# A nanobody at the surface of citrate lyase ACP

The starting design was a nanobody (VHH) modelled against citrate lyase ACP, an acyl carrier protein from Bacillota.

Target sequence: MIGTAGKENKQDCLVRVEIKKEGGIEVSLKSSVGKLFGNQMKRAAAEAADELEVMHAYIEIIDDGSFDYAIKARTKTAIKRAGRGQN

Starting nanobody: QVQLVETGGGLVQAGGSLRLSCAASGNIFGIKVMGWFRQAPGKQRELVAAIFSNGRIYYADSVKGRFTISRDNTKGSVYLQMNSLKPEDTAVYYCAAEQTGRSGDNDLYWGRGTQVTVSS

The predicted pose of the binder on its target:
């Protein structure tokens, strides 16, 4: 089950979520500001999964300078789409 | 390499103002973001404000409306105007910059920090 949200450019982030049966939450981030803000962005993605009670997922983020609130919002949308089969 | 030097710290009474400056020197091409972090004793370093190469600006909630970040793109210098200072703003303030490296990896630079002390 896979869902996506956002855009990889224009100060946004593209988030792809694959719901898994095991393995916990794994976050992969590529960001133009990843050294300075990467941990904060990964934490925001993990918080989005936790708030939606998703225990196992692969979360892939391509970020162009968004902030952690955008990451969290896009991750939640991608999770909801993965669970509903929506784009 | 990039070197970052902070100036403008000091002692000020609550309600007062300070202006921090961060001068970047060396190979400043490719810097994607510059900003200010602060660390009080016994606390984690936290974001204060950042300005991205595309002009986007972010502030921590605790400083919105009181602090203003700005950048001179031609000089690579970044400034933090701090107004209505409170004792809880007391910290070492660090300038930071992230630059896209030649190998495709990013490089992160920190200044040595400047002390800001706000007395009640």
């Amino acid at each position: 089950m896979i869902g996506t949200a956002g855009k990889e450019n224009k100060q946004d982030c593209l988030v792809r979520v694959e719901i898994k049966k095991e393995g916990g939450i794994e976050v992969s981030l590529k960001s133009s500001v990843g050294k300075l803000f990467g941990n904060q962005m990964k934490r925001a993605a993990a918080e989005a999964a936790d708030e939606l009670e998703v225990m196992h997922a692969y979360i892939e983020i391509i970020d162009d300078g968004s902030f952690d609130y955008a990451i969290k919002a896009r991750t939640k949308t991608a999770i909801k789409r993965a669970g509903r089969g929506q784009n | 390499q990039v070197q970052l030097v902070e100036t403008g710290g000091g002692l000020v009474q609550a309600g007062g103002s300070l202006r921090l400056s961060c001068a970047a020197s060396g190979n400043i091409f490719g810097i994607k973001v510059m900003g200010w972090f602060r660390q009080a004793p016994g606390k984690q370093r936290e974001l204060v404000a950042a300005i991205f190469s595309n002009g986007r600006i972010y502030y921590a909630d605790s400083v919105k409306g009181r602090f203003t970040i700005s950048r001179d793109n031609t000089k690579g210098s970044v400034y933090l105007q701090m107004n209505s200072l409170k004792p809880e703003d007391t910290a070492v303030y660090y300038c930071a910059a992230e630059q896209t490296g030649r190998s495709g990896d990013n490089d992160l630079y920190w200044g040595r920090g400047t002390q800001v002390t706000v007395s009640s």

Residues are numbered sequentially along each chain, without an antibody numbering scheme. The nanobody's CDR3 lay against the beginning of a target helix. There its E98 hydrogen-bonded to the backbone of target G34, K35 and L36, while its N106 bonded to the backbone of target S31 and S32. Binder L108 touched target K35 and L36, and framework residues F37, L47 and W110 lay against target L36 or F37.

Binder V33, in CDR1, met the target's own V33. In CDR2, F52 touched target V33 and F37, N54 touched target Q11, Y58 lay against target F67, and R56 bonded to the backbone of target G65.

All structures and binding outcomes here came from computation, and none was measured. Each mutant was made from the running best and compared with it, and its mutations were kept only if it took over that role. Mutations always refer to the binder.

## S53→V/N54→S/I57→Q

This CDR2 mutant was predicted to bind better and became the running best. Position 53 had no lasting contact before or after, S54 gave up the asparagine's contact with target Q11, and Q57 just grazed target F67. Elsewhere, binder K32 gained a hydrogen bond to the backbone of target S32, and binder L47 replaced W110 against target L36. The benefit may have been indirect, and no single mutation can be credited.

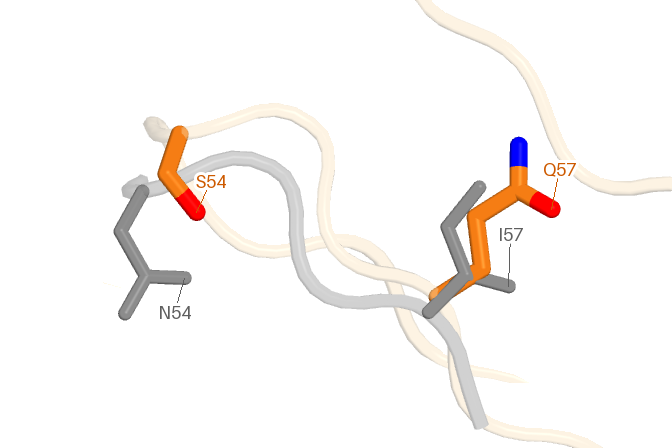
N54→S and I57→Q, with the old binder laid onto the new pose, old side chains gray and new ones orange; target residues, blue in these close-ups, are too distant to appear here. Each close-up shows one of several predicted models, with close polar atoms joined by dashes; the discussion ignores those that don't recur across predictions.

## R56→G/Y58→V/L108→F

Together these mutations were predicted to destabilize the complex greatly, and the mutant could not be placed reliably. R56 had bonded to target Q11 and G65. Y58 had lain against target F37 and F67 and bonded to target Q40 and D68, while L108 had touched target K35 and L36. Shrinking the CDR2 side chains while enlarging one in CDR3 may have spoiled the fit on both sides.

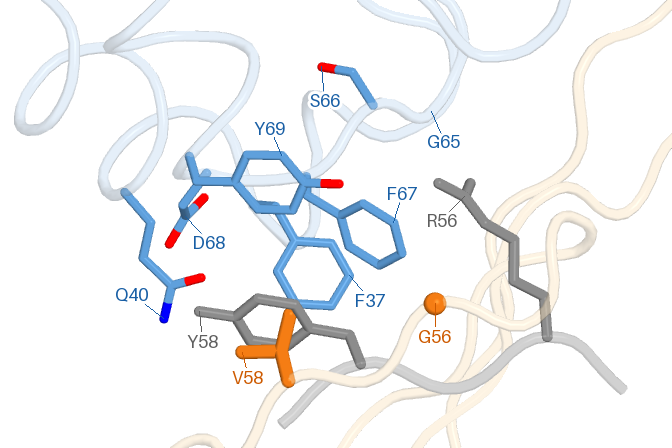
Y58→V and R56→G with target F37, Q40 and G65 through Y69.

## K32→N/F52→Y/Q57→I

The mutant was predicted to bind worse. N32 kept the bond to the target S32 backbone, but Y52 touched target G65 in place of F67, and I57 had no lasting contact. Binder Y58 also lost its contact with target F67 and its bond to target D68. A looser hold on the F67 region is a plausible cause.

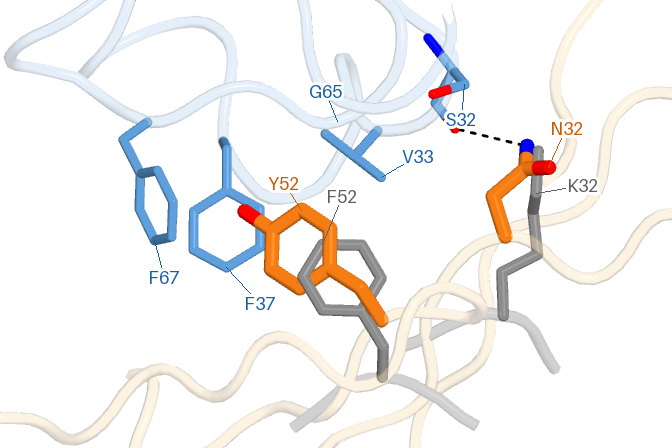
F52→Y and K32→N with target S32, V33, F37, G65 and F67.

## F52→Y

On its own, F52→Y was predicted to bind far worse, leaving no dependable pose. The phenylalanine had sat among target V33, F37 and F67, and a hydroxyl at the ring's tip may have been hard to accommodate there. The contacts do not explain why the preceding triple mutant suffered less.

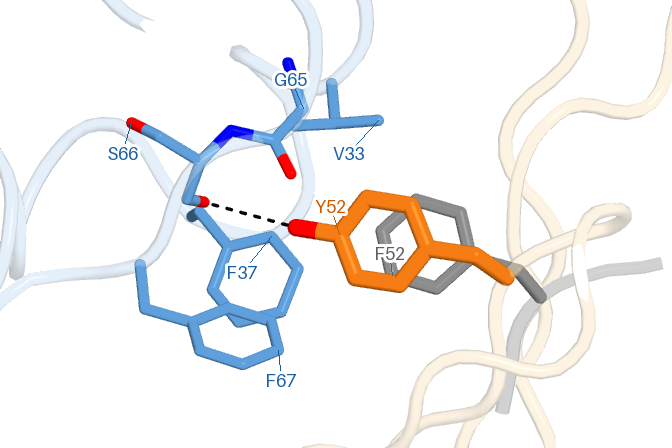
F52→Y with target V33, F37, G65, S66 and F67.

## E98→L

This CDR3 mutation was predicted to destabilize the complex. Leucine still touched target V33, K35 and L36, but the glutamate's hydrogen bonds to the backbone of target G34, K35 and L36 were gone. The first turn of a helix exposes backbone NH groups that suit a negatively charged acceptor. E98 probably capped that turn, which a hydrocarbon side chain cannot do.

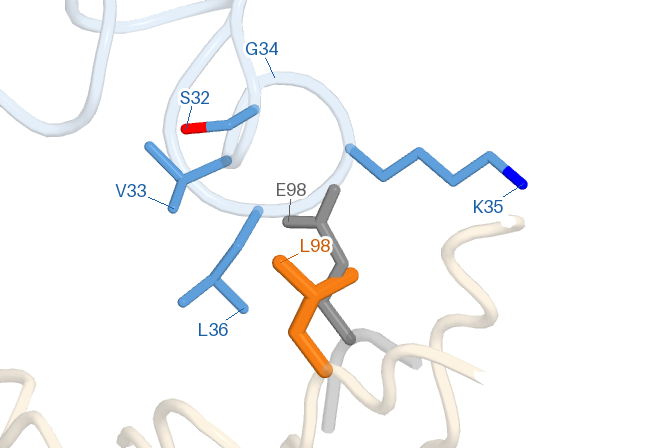
E98→L with target S32, V33, G34, K35 and L36.

## F52→L/Y58→R/E98→L

Worse binding was predicted for this combination, whose placement was uncertain. It removed the aromatic rings that had lain against target F37 and F67, along with the glutamate at the target helix. Since E98→L was unfavorable alone, the result says little about either CDR2 mutation.

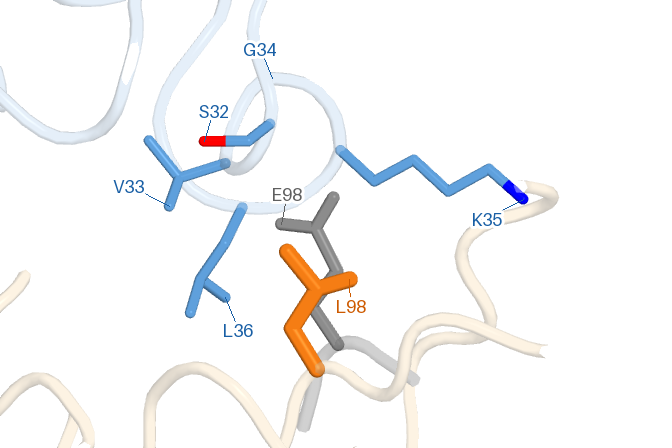
E98→L beside target residues S32 through L36.

## F52→N/Y58→L

This pair was predicted to stabilize the complex, and the mutant became the running best. N52 left target V33 and F37, stayed against target F67 and gained a hydrogen bond to the target G65 backbone. L58 gave up the tyrosine's bonds to target Q40 and D68 but touched target F37, F67 and Y69. Binder K32 also formed a salt bridge with target D64.

The smaller side chains may have let CDR2 settle more snugly, with an amide facing exposed backbone and a leucine facing aromatic rings. Their separate contributions were not resolved.

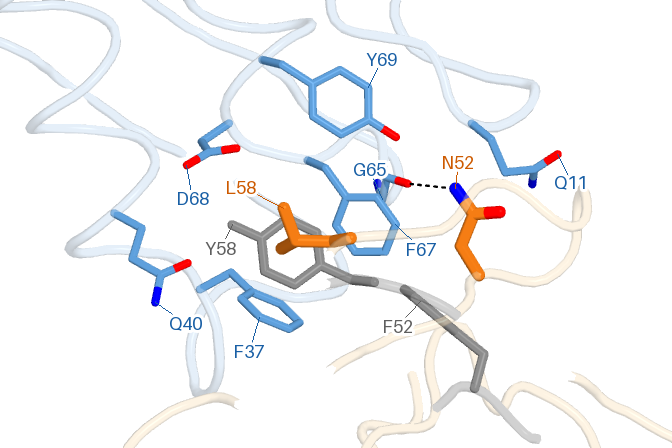
Y58→L and F52→N with target Q11, F37, Q40, G65, F67, D68 and Y69.

## K32→R

The CDR1 mutation K32→R was predicted to bind far worse. Like lysine, arginine touched target S32 and formed a salt bridge with target D64. Elsewhere, binder F37 lost contact with target F37, and binder T100 replaced N106 in lying against target S32. The bulkier guanidinium may have shifted the fit, although these small changes hardly account for so large a loss.

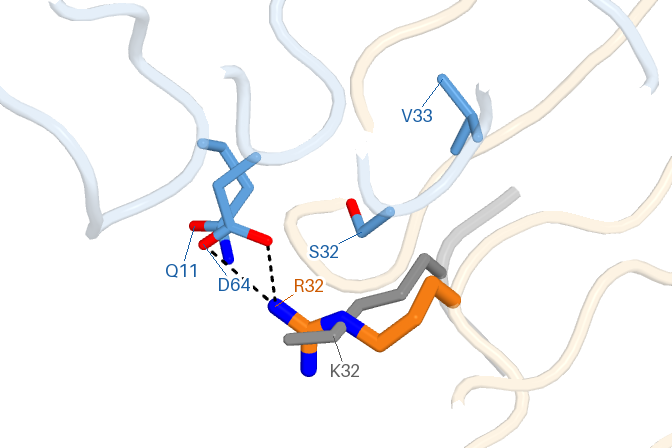
K32→R with target Q11, S32, V33 and D64.

## R56→N

With R56→N, the nanobody was predicted to bind better, making this the running best. The arginine's only remaining contact had been with target F67, and asparagine preserved it. Nearby, binder S54 gained a hydrogen bond to target Q11. A shorter, neutral side chain apparently sufficed and may have helped the loop approach Q11.

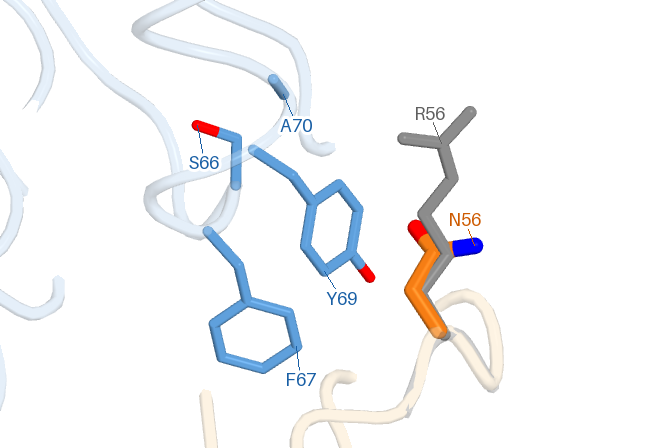
R56→N with target S66, F67, Y69 and A70.

## S54→R/L108→W

These mutations were predicted to destabilize the complex severely, and no credible arrangement emerged. S54 had bonded to target Q11, and L108 had rested against target K35 and L36. Both replacements were much larger, so crowding at either site could have been responsible.

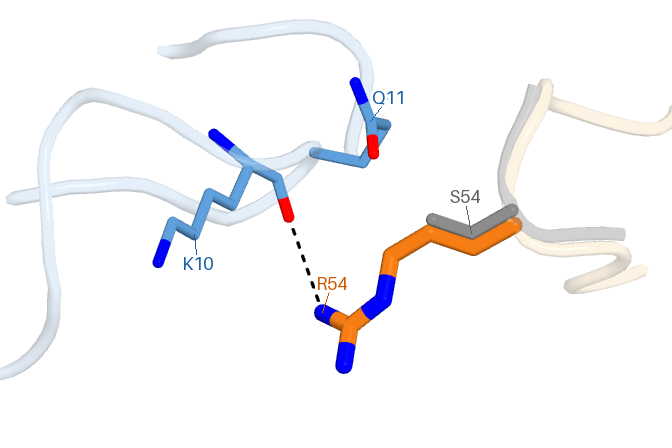
S54→R with target K10 and Q11.

## N52→A/E98→L

The double mutant was predicted to bind far worse and lacked a reliable pose. Alanine could not supply the side-chain bond from N52 to the target G65 backbone, nor leucine the bonds from E98 to the target helix. Losing polar anchors in both CDR2 and CDR3 probably left little to fix the orientation.

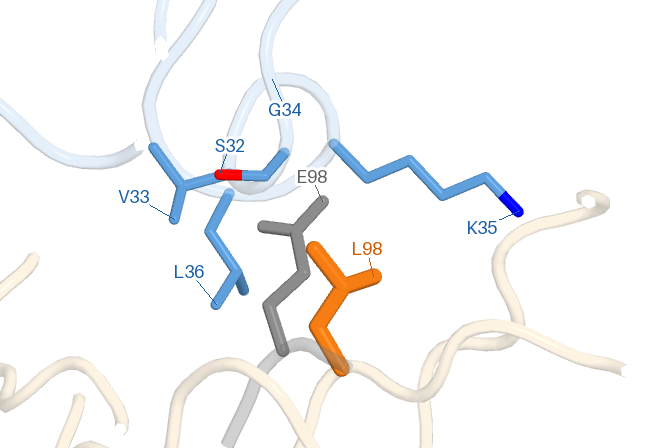
E98→L against the target segment from S32 to L36.

## Q57→I/E98→L

A large loss of binding was predicted here, with the pose left in doubt. Q57 had bonded to target Y69 through its own backbone, which isoleucine could in principle also do. The branched side chain may have altered the loop and compounded the loss of E98, but no contacts were available to confirm this.

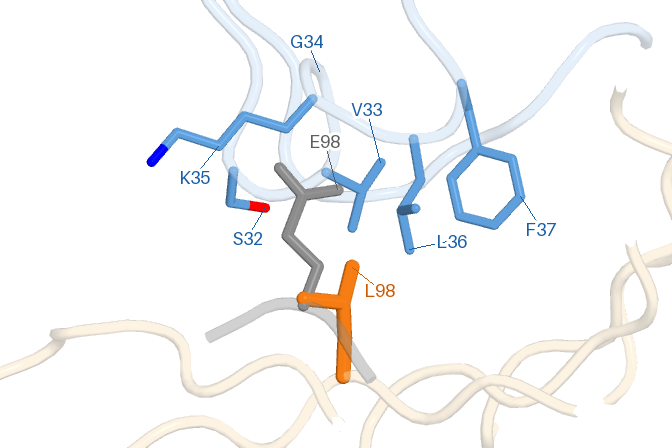
E98→L with target S32 through F37.

## N52→S/L58→Y/E98→P

This mutant was predicted to bind much worse and had no trustworthy placement. Serine shortened the side chain that had reached target G65, and tyrosine returned bulk to the site beside target F37, F67 and Y69. Proline removed the carboxylate at the target helix and would also constrain the CDR3 backbone. Any of these could have contributed.

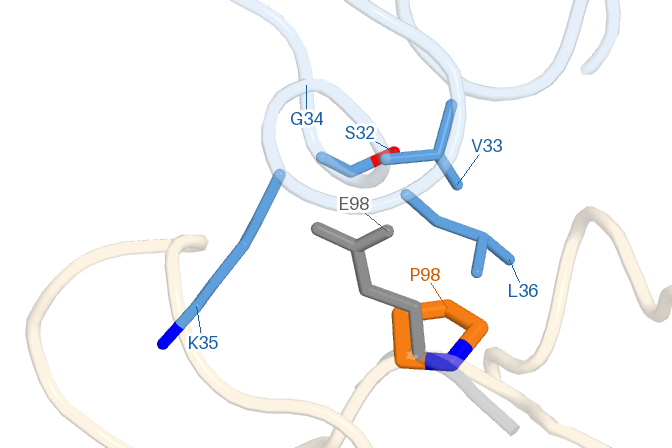
E98→P with target S32, V33, G34, K35 and L36.

## I51→F/L58→H/N106→S

The complex was predicted to be strongly destabilized by these mutations. F51, like isoleucine, only brushed target F67. H58 kept target F67 but lost target F37 and Y69, and the bond from binder Q57 to target Y69 disappeared. S106 retained its main-chain bond to target K35 but lacked the asparagine's bonds to the backbone of target S31 and S32. Both the nonpolar contact in CDR2 and the polar network in CDR3 had thinned.

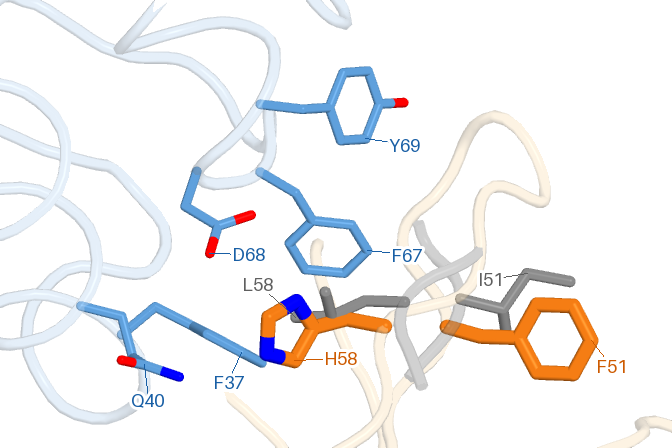
L58→H and I51→F with target F37, Q40, F67, D68 and Y69.

## N106→V

This single mutation was predicted to bind far worse, and the model found no convincing pose. N106 had bonded to the backbone of target S31 and S32 while lying against target S32 and K35. Valine is similar in size but branched and nonpolar, which suggests that the amide's hydrogen bonds mattered more than filling the space.

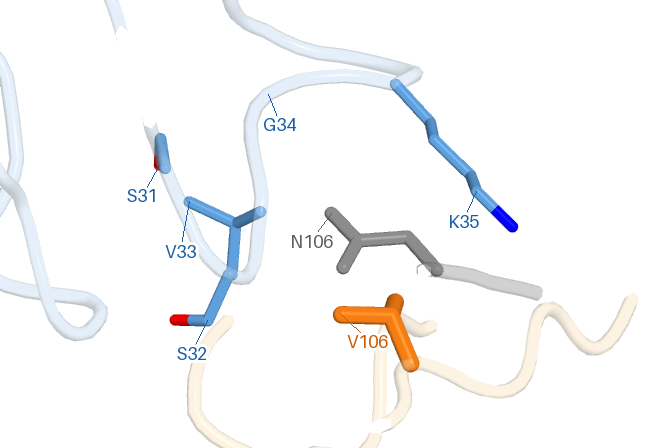
N106→V with target S31, S32, V33, G34 and K35.

## S54→R/E98→Q/L108→V

Much worse binding was predicted for this mutant. R54 touched target Q11 without bonding to it, while V108 kept the leucine's contacts with target K35 and L36. Q98 still bonded to the backbone of target K35 and L36 but no longer to G34, and binder N106 lost its bond to target S32. A neutral amide may cap the helix less well than a carboxylate, though its effect was not isolated.

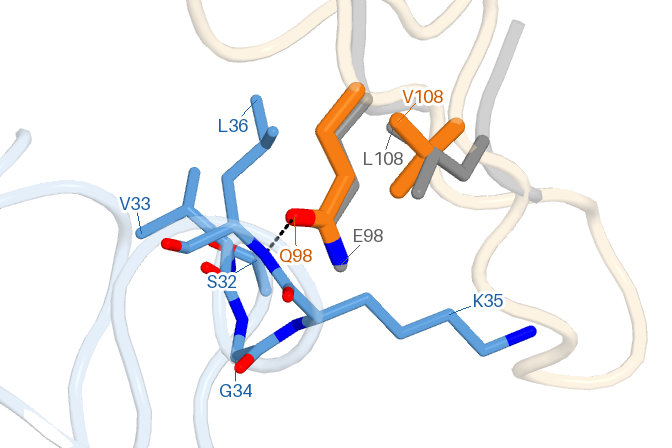
E98→Q and L108→V with target S32 through L36.

## N56→R/L58→Y/E98→L

These mutations were predicted to destabilize the complex heavily, and the pose was unresolved. They restored the larger starting side chains beside target F67 and removed the glutamate's bonds to the target helix. The result agreed with the earlier single-mutation comparisons, which favored asparagine at binder position 56 and glutamate at 98.

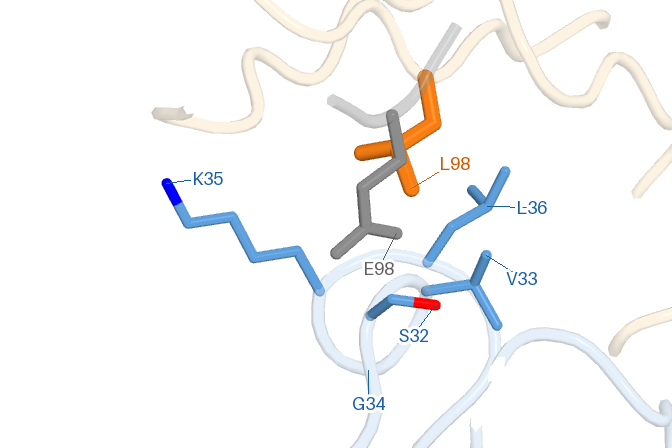
E98→L alongside target S32, V33, G34, K35 and L36.

## S54→T/E98→L

This pair was predicted to bind far worse, without a reliable placement. Threonine retained a hydroxyl that might bond to target Q11, but added a methyl branch. Because the E98 bonds to the target helix were removed at the same time, threonine cannot be judged alone.

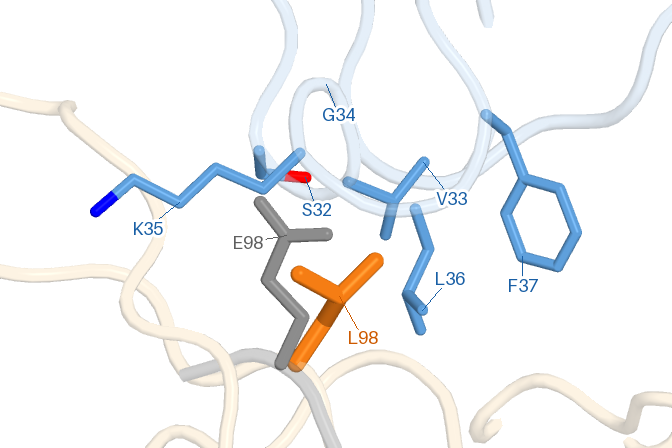
E98→L with target S32 through F37, the mutant laid onto the earlier design's pose.

## S54→I

The mutation S54→I was predicted to bind worse. Isoleucine stayed in contact with target Q11 but lost the serine's hydrogen bond. Nonpolar bulk appeared to be a poor substitute for a small polar partner to the glutamine.

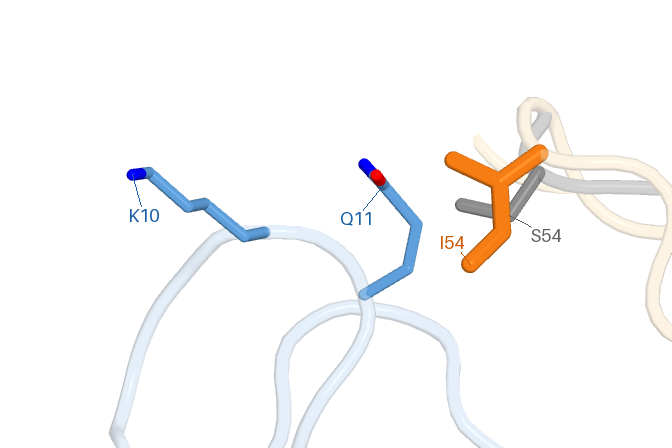
S54→I with target K10 and Q11.

## The resulting nanobody

The best design overall carried F52→N/S53→V/N54→S/R56→N/I57→Q/Y58→L, all in CDR2. It was predicted to bind far better than the starting design, and its interface was modelled with confidence.

Final nanobody: QVQLVETGGGLVQAGGSLRLSCAASGNIFGIKVMGWFRQAPGKQRELVAAINVSGNQLYADSVKGRFTISRDNTKGSVYLQMNSLKPEDTAVYYCAAEQTGRSGDNDLYWGRGTQVTVSS

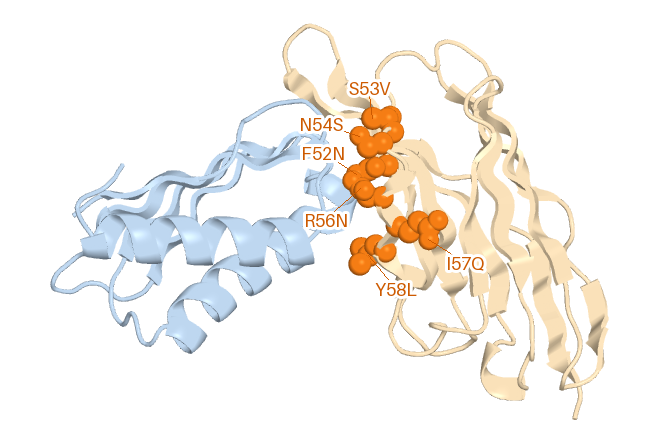
The whole final complex, with the target pale blue, the binder pale orange and side chains that differ from the start shown as orange spheres.

## What this target wants from a binder

The predictions favored polar side chains that satisfy the target's exposed backbone. Binder E98 served the helix opening at target G34 to L36, and binder N106 served target S31 and S32. A nonpolar replacement at either position was unfavorable by itself. Nonpolar contacts surrounded these bonds, with binder F37, A96, L108 and W110 against target L36.

At the aromatic patch of target F37, F67 and Y69, the predictions favored compact side chains. Binder L58 lay against the rings and N52 bonded to the neighboring target G65 backbone, although their benefit was seen only as a pair. Binder V33 and A50 added contact with target F37 and F67, and asparagine outperformed arginine at binder position 56. Target Q11 was best met by the small hydroxyl side chain of binder S54, and target D64 by lysine at binder position 32.

The predictions argued against arginine at 32, tyrosine at 52, isoleucine at 54, leucine at 98 and valine at 106, each tested alone. Large aromatic residues at 108 and histidine at 58 also appeared in unfavorable mutants, but only in combination, so the evidence against them is weaker.